# Mutations in a minibinder against tryptophan synthase

The target is bacterial tryptophan synthase.

Target sequence: MGKLGIYLLANYPTKETFLAAVWACQDLGVDFLEVGFAFSDPVADGDLLERASVEVLKRNSVDDFIESFREARTLFKRNIYLMTYSNIVYSPGFSGFIKRVAPLSGLILADLPLREISSFEKHLKGTTLIRFLTPESRAEDISSALRGAKGFIYFVSKRGTTGGAFGLDDETREKIARIRGKGVDVFIGFGIQGKADVETAFGAADGAIIGTKAVAELEHGIERFRDFLGSLRG

Starting binder: MTKKDVKKALRELFPDAKDEFSFAAIYIQRRALKVIGKQGSISKEEFREMFIESVEDFGLNVDNYKETLDKFLAQ

This is the structural model for those sequences.
């Protein structure tokens, strides 16, 4: 049985609802969380997350996100990953930031290309940096990602056309199998909308990550979100 | 090119970015905005060069994007 991950945006739609969603994930047996911190200029995060990020930044500082992340960690007893952006690594306060959000299961830097990972690993002593691969990744890119990898490989899938169904062609399935054959867990993200997609992902990989869909369901309230979580395995 | 032009280009080059994260699009946008912050704008040739480099940095195949990029920048 594969591992199910849920993405949540810190303090969205509100801090209360975010924390209720974290608890719902714990209560309903979600295997890990990705908690995102909103940051400026979220143009390429998709329309929903762009709007959500603008809203949450109106009411919240980085300190507010850190406090809510720390509260989330008291509620959710399994792996929690922090998703943020690479510019934070270069900031003078990065060491202090990491201490305030530690312990982490891993750090996901959404805009960190594979070729820059080695230079960044020196700044991440004691913190696992999650690597990305895609269906377009070449064999040398896969080998590079696997050298020294810890945690999981975040396999970035896509829906194909706008509004198209999630699916994995044979070539993509073989790439995932090759990575898993090297003893590294693969979690598929992006484009996973519901139970059928989760089952497809579990057939090919070690886990599935529900991203924007989870945030969309939470916008409709905590009861809708809990019903959604229950539908993924039942 | 302005911030608005960059957003439009990235939505055409990464159509999934309308509805989902696109990590490559996020990376390219942030690089382009840094140039725009320093210079007021980014030229089409600067953006083309940055785009191609960024796609390679992410392990993506430039050939999948080149036609769309050329068409967008010819406008």

All structures here are predicted, and every verdict on binding is computed from their interfaces rather than measured.

## K7N, E20K and F23L

Binder K7 touches target V43 and pairs with E50, binder E20 hydrogen-bonds to target T212, and binder F23 lies against target M83, A110, F132, V156 and F190. Replacing all three is predicted to impair binding severely. The variant cannot be placed reliably on the target, so contacts cannot explain the loss. The starting design remains the running best.

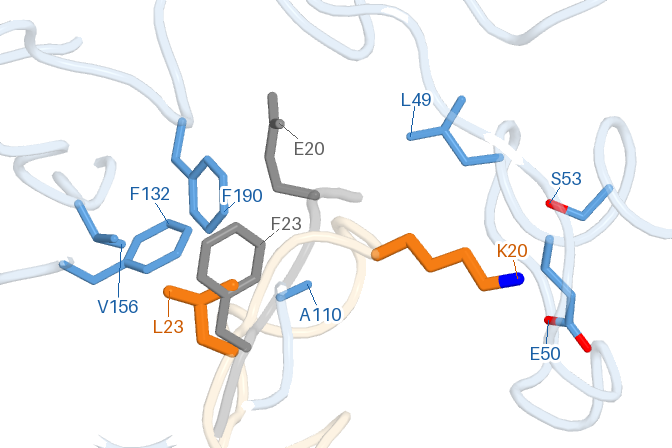
Binder mutations F23L and E20K near target A110, F132, V156 and F190, with old side chains gray, new ones orange and target residues blue. Each close-up shows one of several predicted models, with close polar atoms joined by dashes; the text follows the consensus of the predictions, so the two can differ.

## S22D and A24S

Binder loop residue S22 shares a backbone hydrogen bond with target A44, while A24 has no lasting partner. This variant ranks higher and becomes the running best. D22 keeps the backbone bond and adds a salt bridge to target K158, and S24 makes no steady contact. The new charge pair is a plausible cause, though neither mutation is tested alone.

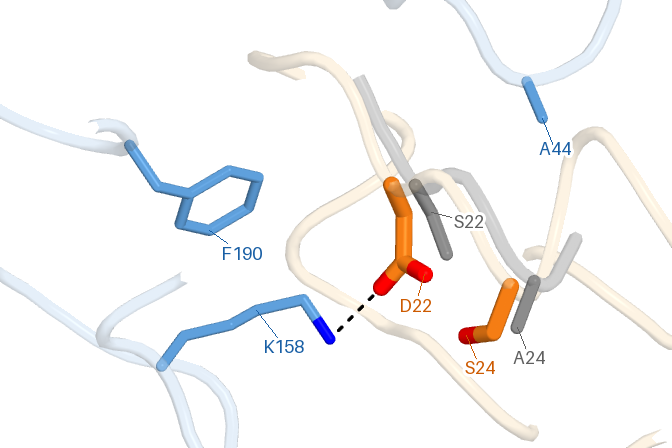
S22D and A24S, with target A44, K158 and F190.

## E20F and Q29F

Binder E20 touches target F190 and hydrogen-bonds to T212. Q29, in the binder's third helix, touches target V43 and bonds to the backbone of D41. The double mutant is expected to be a weaker binder and is set aside. F20 spreads across target R159, F190, G191 and Q193, while F29 retains only V43. These partly polar surroundings may suit bulky rings poorly.

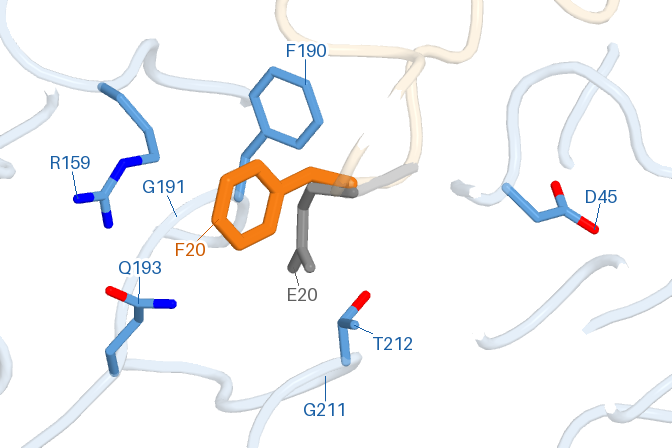
E20F, with target R159, F190, G191, Q193 and T212.

## Q29A

Alanine replaces the binder glutamine that contacts target D41 and V43. The mutation is predicted to be beneficial and is carried forward. A29 still touches V43, which binder L33 now reaches too, and binder E20 trades its bond to target T212 for one to the G191 backbone. The glutamine's hydrogen bond appears dispensable, and a small side chain may let the helix settle more comfortably.

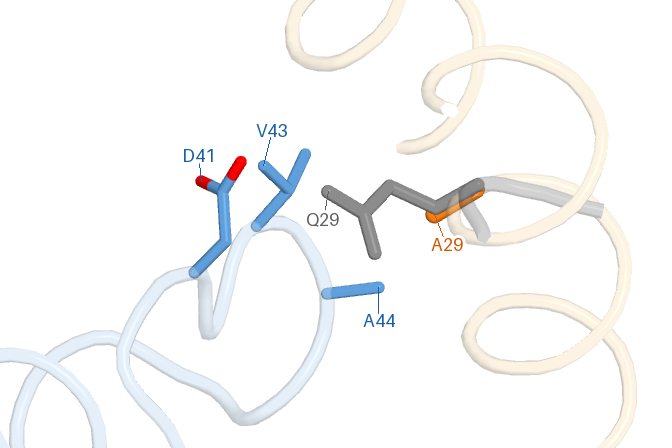
Q29A, with target D41, V43 and A44.

## F23H, V35I and F58I

Binder F23 sits among target M83, A110, F132, Y154 and V156. V35 has no steady partner, and F58, in the fourth helix, touches target P113 and T134. The triple mutant is superior by the score and becomes the running best.

H23 hydrogen-bonds to the target's A110 backbone and touches D111, L112 and F132, while binder F21 gains target F132 and Y154. I58 keeps only P113, and I35 stays off the interface. Histidine may satisfy a polar group while leaving the greasy patch to F21, but the credit belongs to the three mutations jointly.

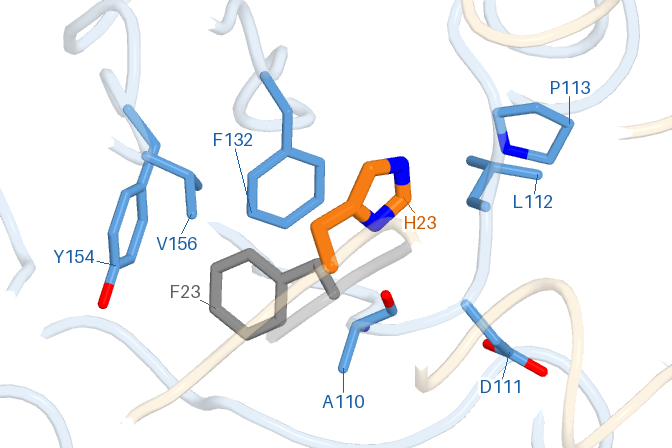
F23H, with target A110, D111, L112, F132, Y154 and V156.

## K3F and D19Q

Binder K3, in the first helix, forms a salt bridge with target D41. Binder D19 forms one with target R159, and its backbone bonds to T212. The variant ranks far lower and is dropped. F3 touches V43 instead, and Q19 keeps only a hydrogen bond to R159. Removing two complementary charges probably accounts for much of the loss.

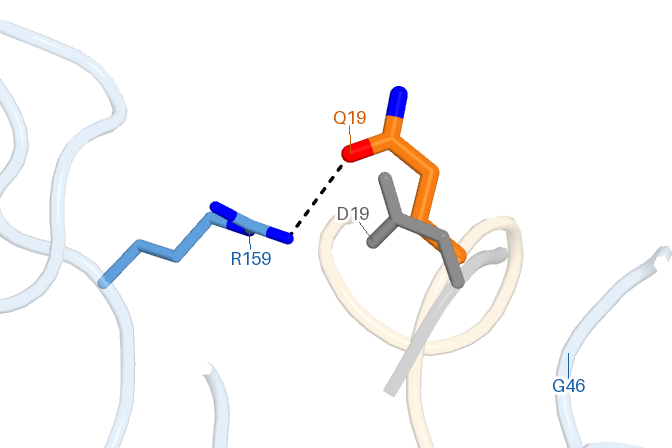
D19Q, with target G46 and R159.

## H23F and Y27F

Binder H23 bonds to the target's A110 backbone, and Y27, one turn along, rests against target D111 and P113. Two phenylalanines here are predicted to be strongly deleterious and are not kept. F27 has the same neighbors, but F23 lacks the hydrogen bond and reclaims target F132, Y154 and V156 at the expense of binder F21. The rings at 21 and 23 seem to compete, although the missing tyrosine hydroxyl may also matter.

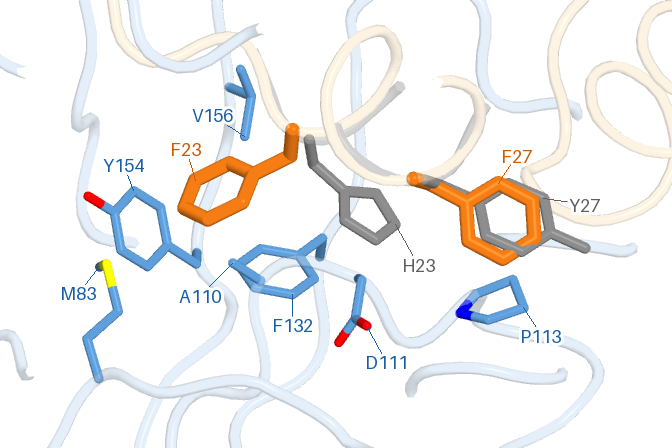
H23F and Y27F, with target A110, D111, P113, F132, Y154 and V156.

## L33F, L60K and Y65G

Binder L33 touches target D41 and V43, L60 touches target T134 and E136, and Y65 lies against E136 and hydrogen-bonds to it. The variant is far inferior by the score, leaving the running best unchanged. F33 keeps its neighbors and K60 pairs with E136, but G65 makes no steady contact, and binder N61 and N64 lose their bonds to E136. One salt bridge apparently cannot replace that network, and glycine may also loosen the last helix.

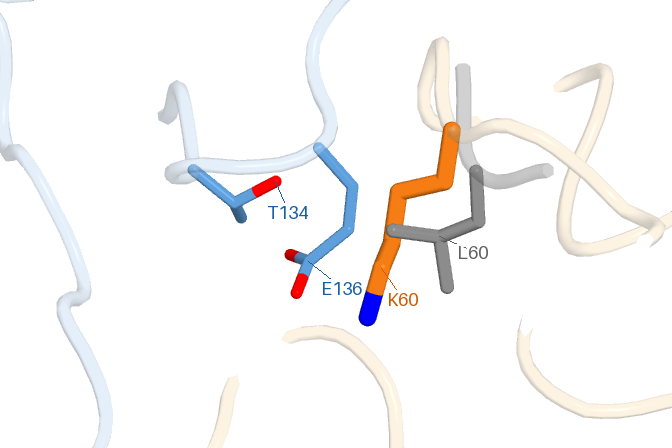
L60K, with target T134 and E136.

## Y27W

Tryptophan replaces the binder tyrosine beside target D111 and P113. This is predicted to impair binding, so tyrosine stays. W27 touches the same two residues, but binder F21 leaves target F132 and Y154, and binder D19 loses its salt bridge to R159. The larger ring may disturb the seating of the nearby loop.

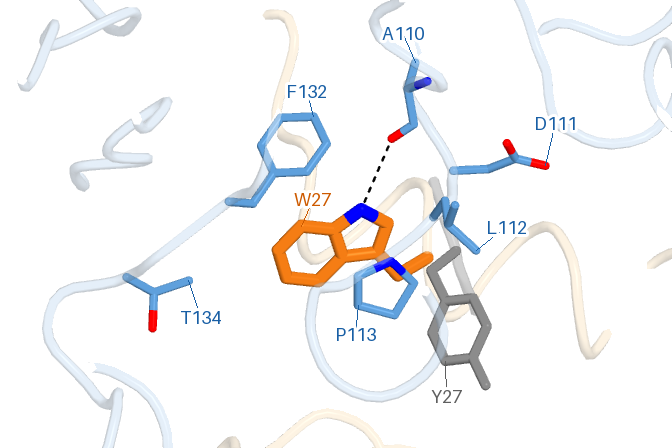
Y27W, with target D111, L112, P113 and F132.

## D57K

Binder D57, in the fourth helix, forms a salt bridge with target R115. Reversing its charge is predicted to be neutral, and the running best keeps aspartate. K57 pairs with target E116 instead. With opposite charges side by side, this part of the target can probably accommodate either sign.

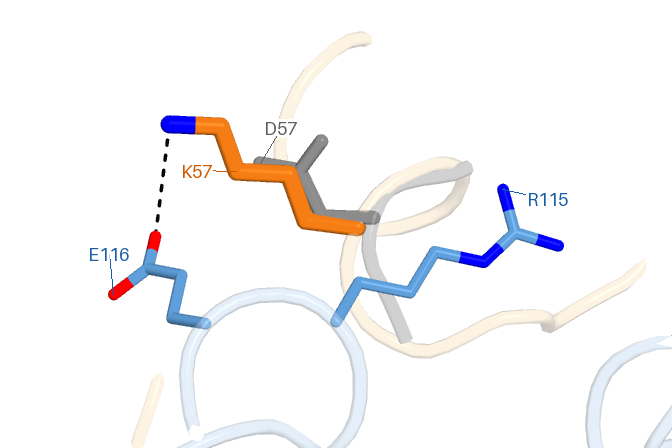
D57K, with target R115 and E116.

## L33R and Y65K

Binder L33 contacts target D41 and V43, and binder Y65 hydrogen-bonds to target E136. With both made basic, the design is expected to be a much weaker binder and is discarded. R33 pairs with D41 and K65 with E136, yet V43 loses contact with binder positions 7 and 33. The new salt bridges, likely exposed to water, seem poor substitutes for the close fit of leucine and tyrosine.

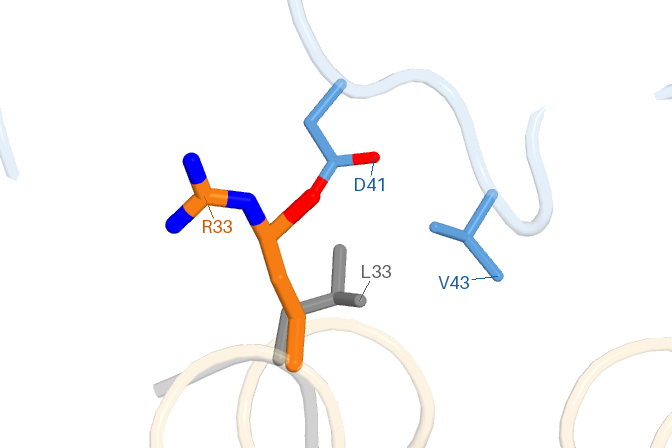
L33R, with target D41 and V43.

## N61Y

Binder loop residue N61 bonds to target E136 through its backbone. The tyrosine variant ranks far lower, so asparagine is retained. Y61 only grazes E136, and binder N64 and Y65 also lose their hydrogen bonds to it. Asparagine may support a loop shape that presents all three donors together.

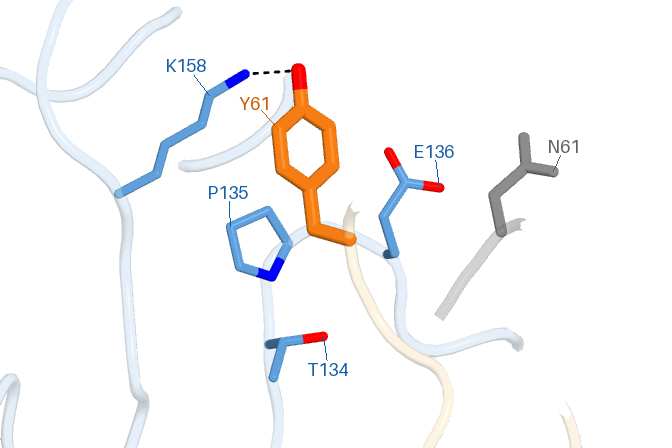
N61Y, with the old binder overlaid on the new pose beside target T134, P135, E136 and K158.

## K18H, D19E and G59R

Binder K18 holds target D47 by a salt bridge and a backbone bond, D19 engages target R159 and T212, and G59 skims target E136, S137, R138 and D141. The combination is predicted to be deleterious and is not adopted. E19 preserves both interactions, but H18 loses the salt bridge. R59 pairs with D141 while approaching the like-charged R138. The lost pair or this repulsion could be responsible.

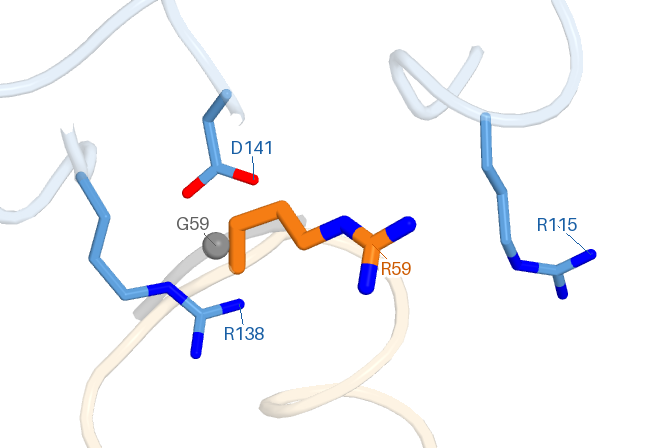
G59R, with target R115, R138 and D141.

## A17D, D19Q and I26Y

Binder A17 lightly brushes target A44, D45 and G46, and D19 engages target R159 and T212. I26 nestles among target A44, Y85, A110 and D111. This variant is inferior by the score, and the running best stands. Y26 adds a hydrogen bond to target D45, but the binder shifts, Q19 loses steady contact and D17 scarcely reaches R159. Tyrosine's bulk may force the move, though the other mutations could contribute.

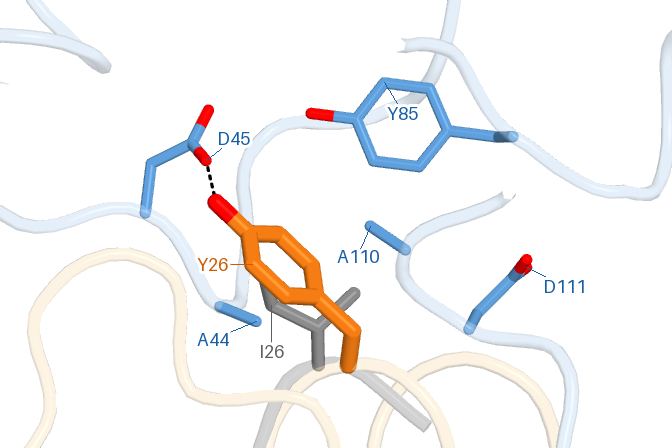
I26Y, with target A44, D45, Y85, A110 and D111.

## L33F

Phenylalanine replaces the binder leucine against target D41 and V43, this time alone. The variant ranks lower and is not kept. F33 has the same partners, but binder K3 and K7 lose close contact with D41 and V43, respectively, suggesting that the ring crowds out the first helix. The drop is smaller than when L60K and Y65G accompany it, so that pair probably carries its own cost.

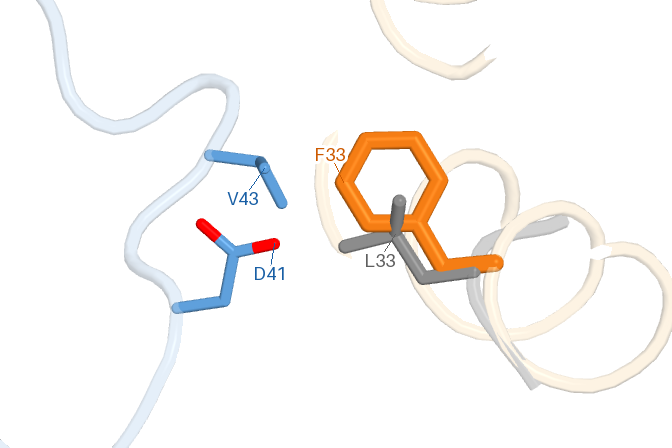
L33F, with target D41 and V43.

## The overall best design

The best design carries S22D, F23H, A24S, Q29A, V35I and F58I and is expected to be a much stronger binder than the start. Its interface is confidently modelled, although D22 is no longer among the steady contacts.

Final binder: MTKKDVKKALRELFPDAKDEFDHSAIYIARRALKIIGKQGSISKEEFREMFIESVEDIGLNVDNYKETLDKFLAQ

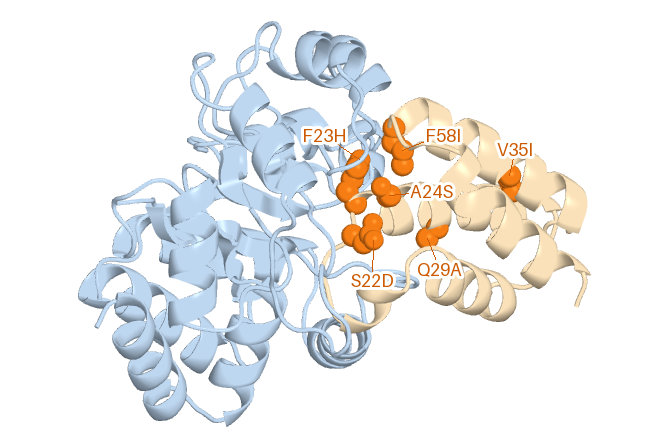
The final complex, with the target pale blue, the binder pale orange and side chains that differ from the start as orange spheres.

## What this target wants

The predictions favor phenylalanine at binder position 21 against target M83, F132, Y154 and V156, with histidine at 23 bonding to the A110 backbone. Along the third helix, they favor isoleucine at 26, tyrosine at 27, alanine at 29 and leucine at 33. Binder R30, never varied, pairs with target D111.

Around this core, the favored design matches charges: basic binder residues 3, 7, 11 and 18 face target D41, E50 and D47, while acidic 16, 19 and 20 surround target R159. Binder N61, N64 and Y65 together hold target E136, and position 57 tolerates either charge.

The predictions argue against larger rings at 27, 33 and 61. Less certainly, because these mutations come in groups, they disfavor removing the charges near target D41, D47 and R159, or exchanging well-fitted side chains for new salt bridges.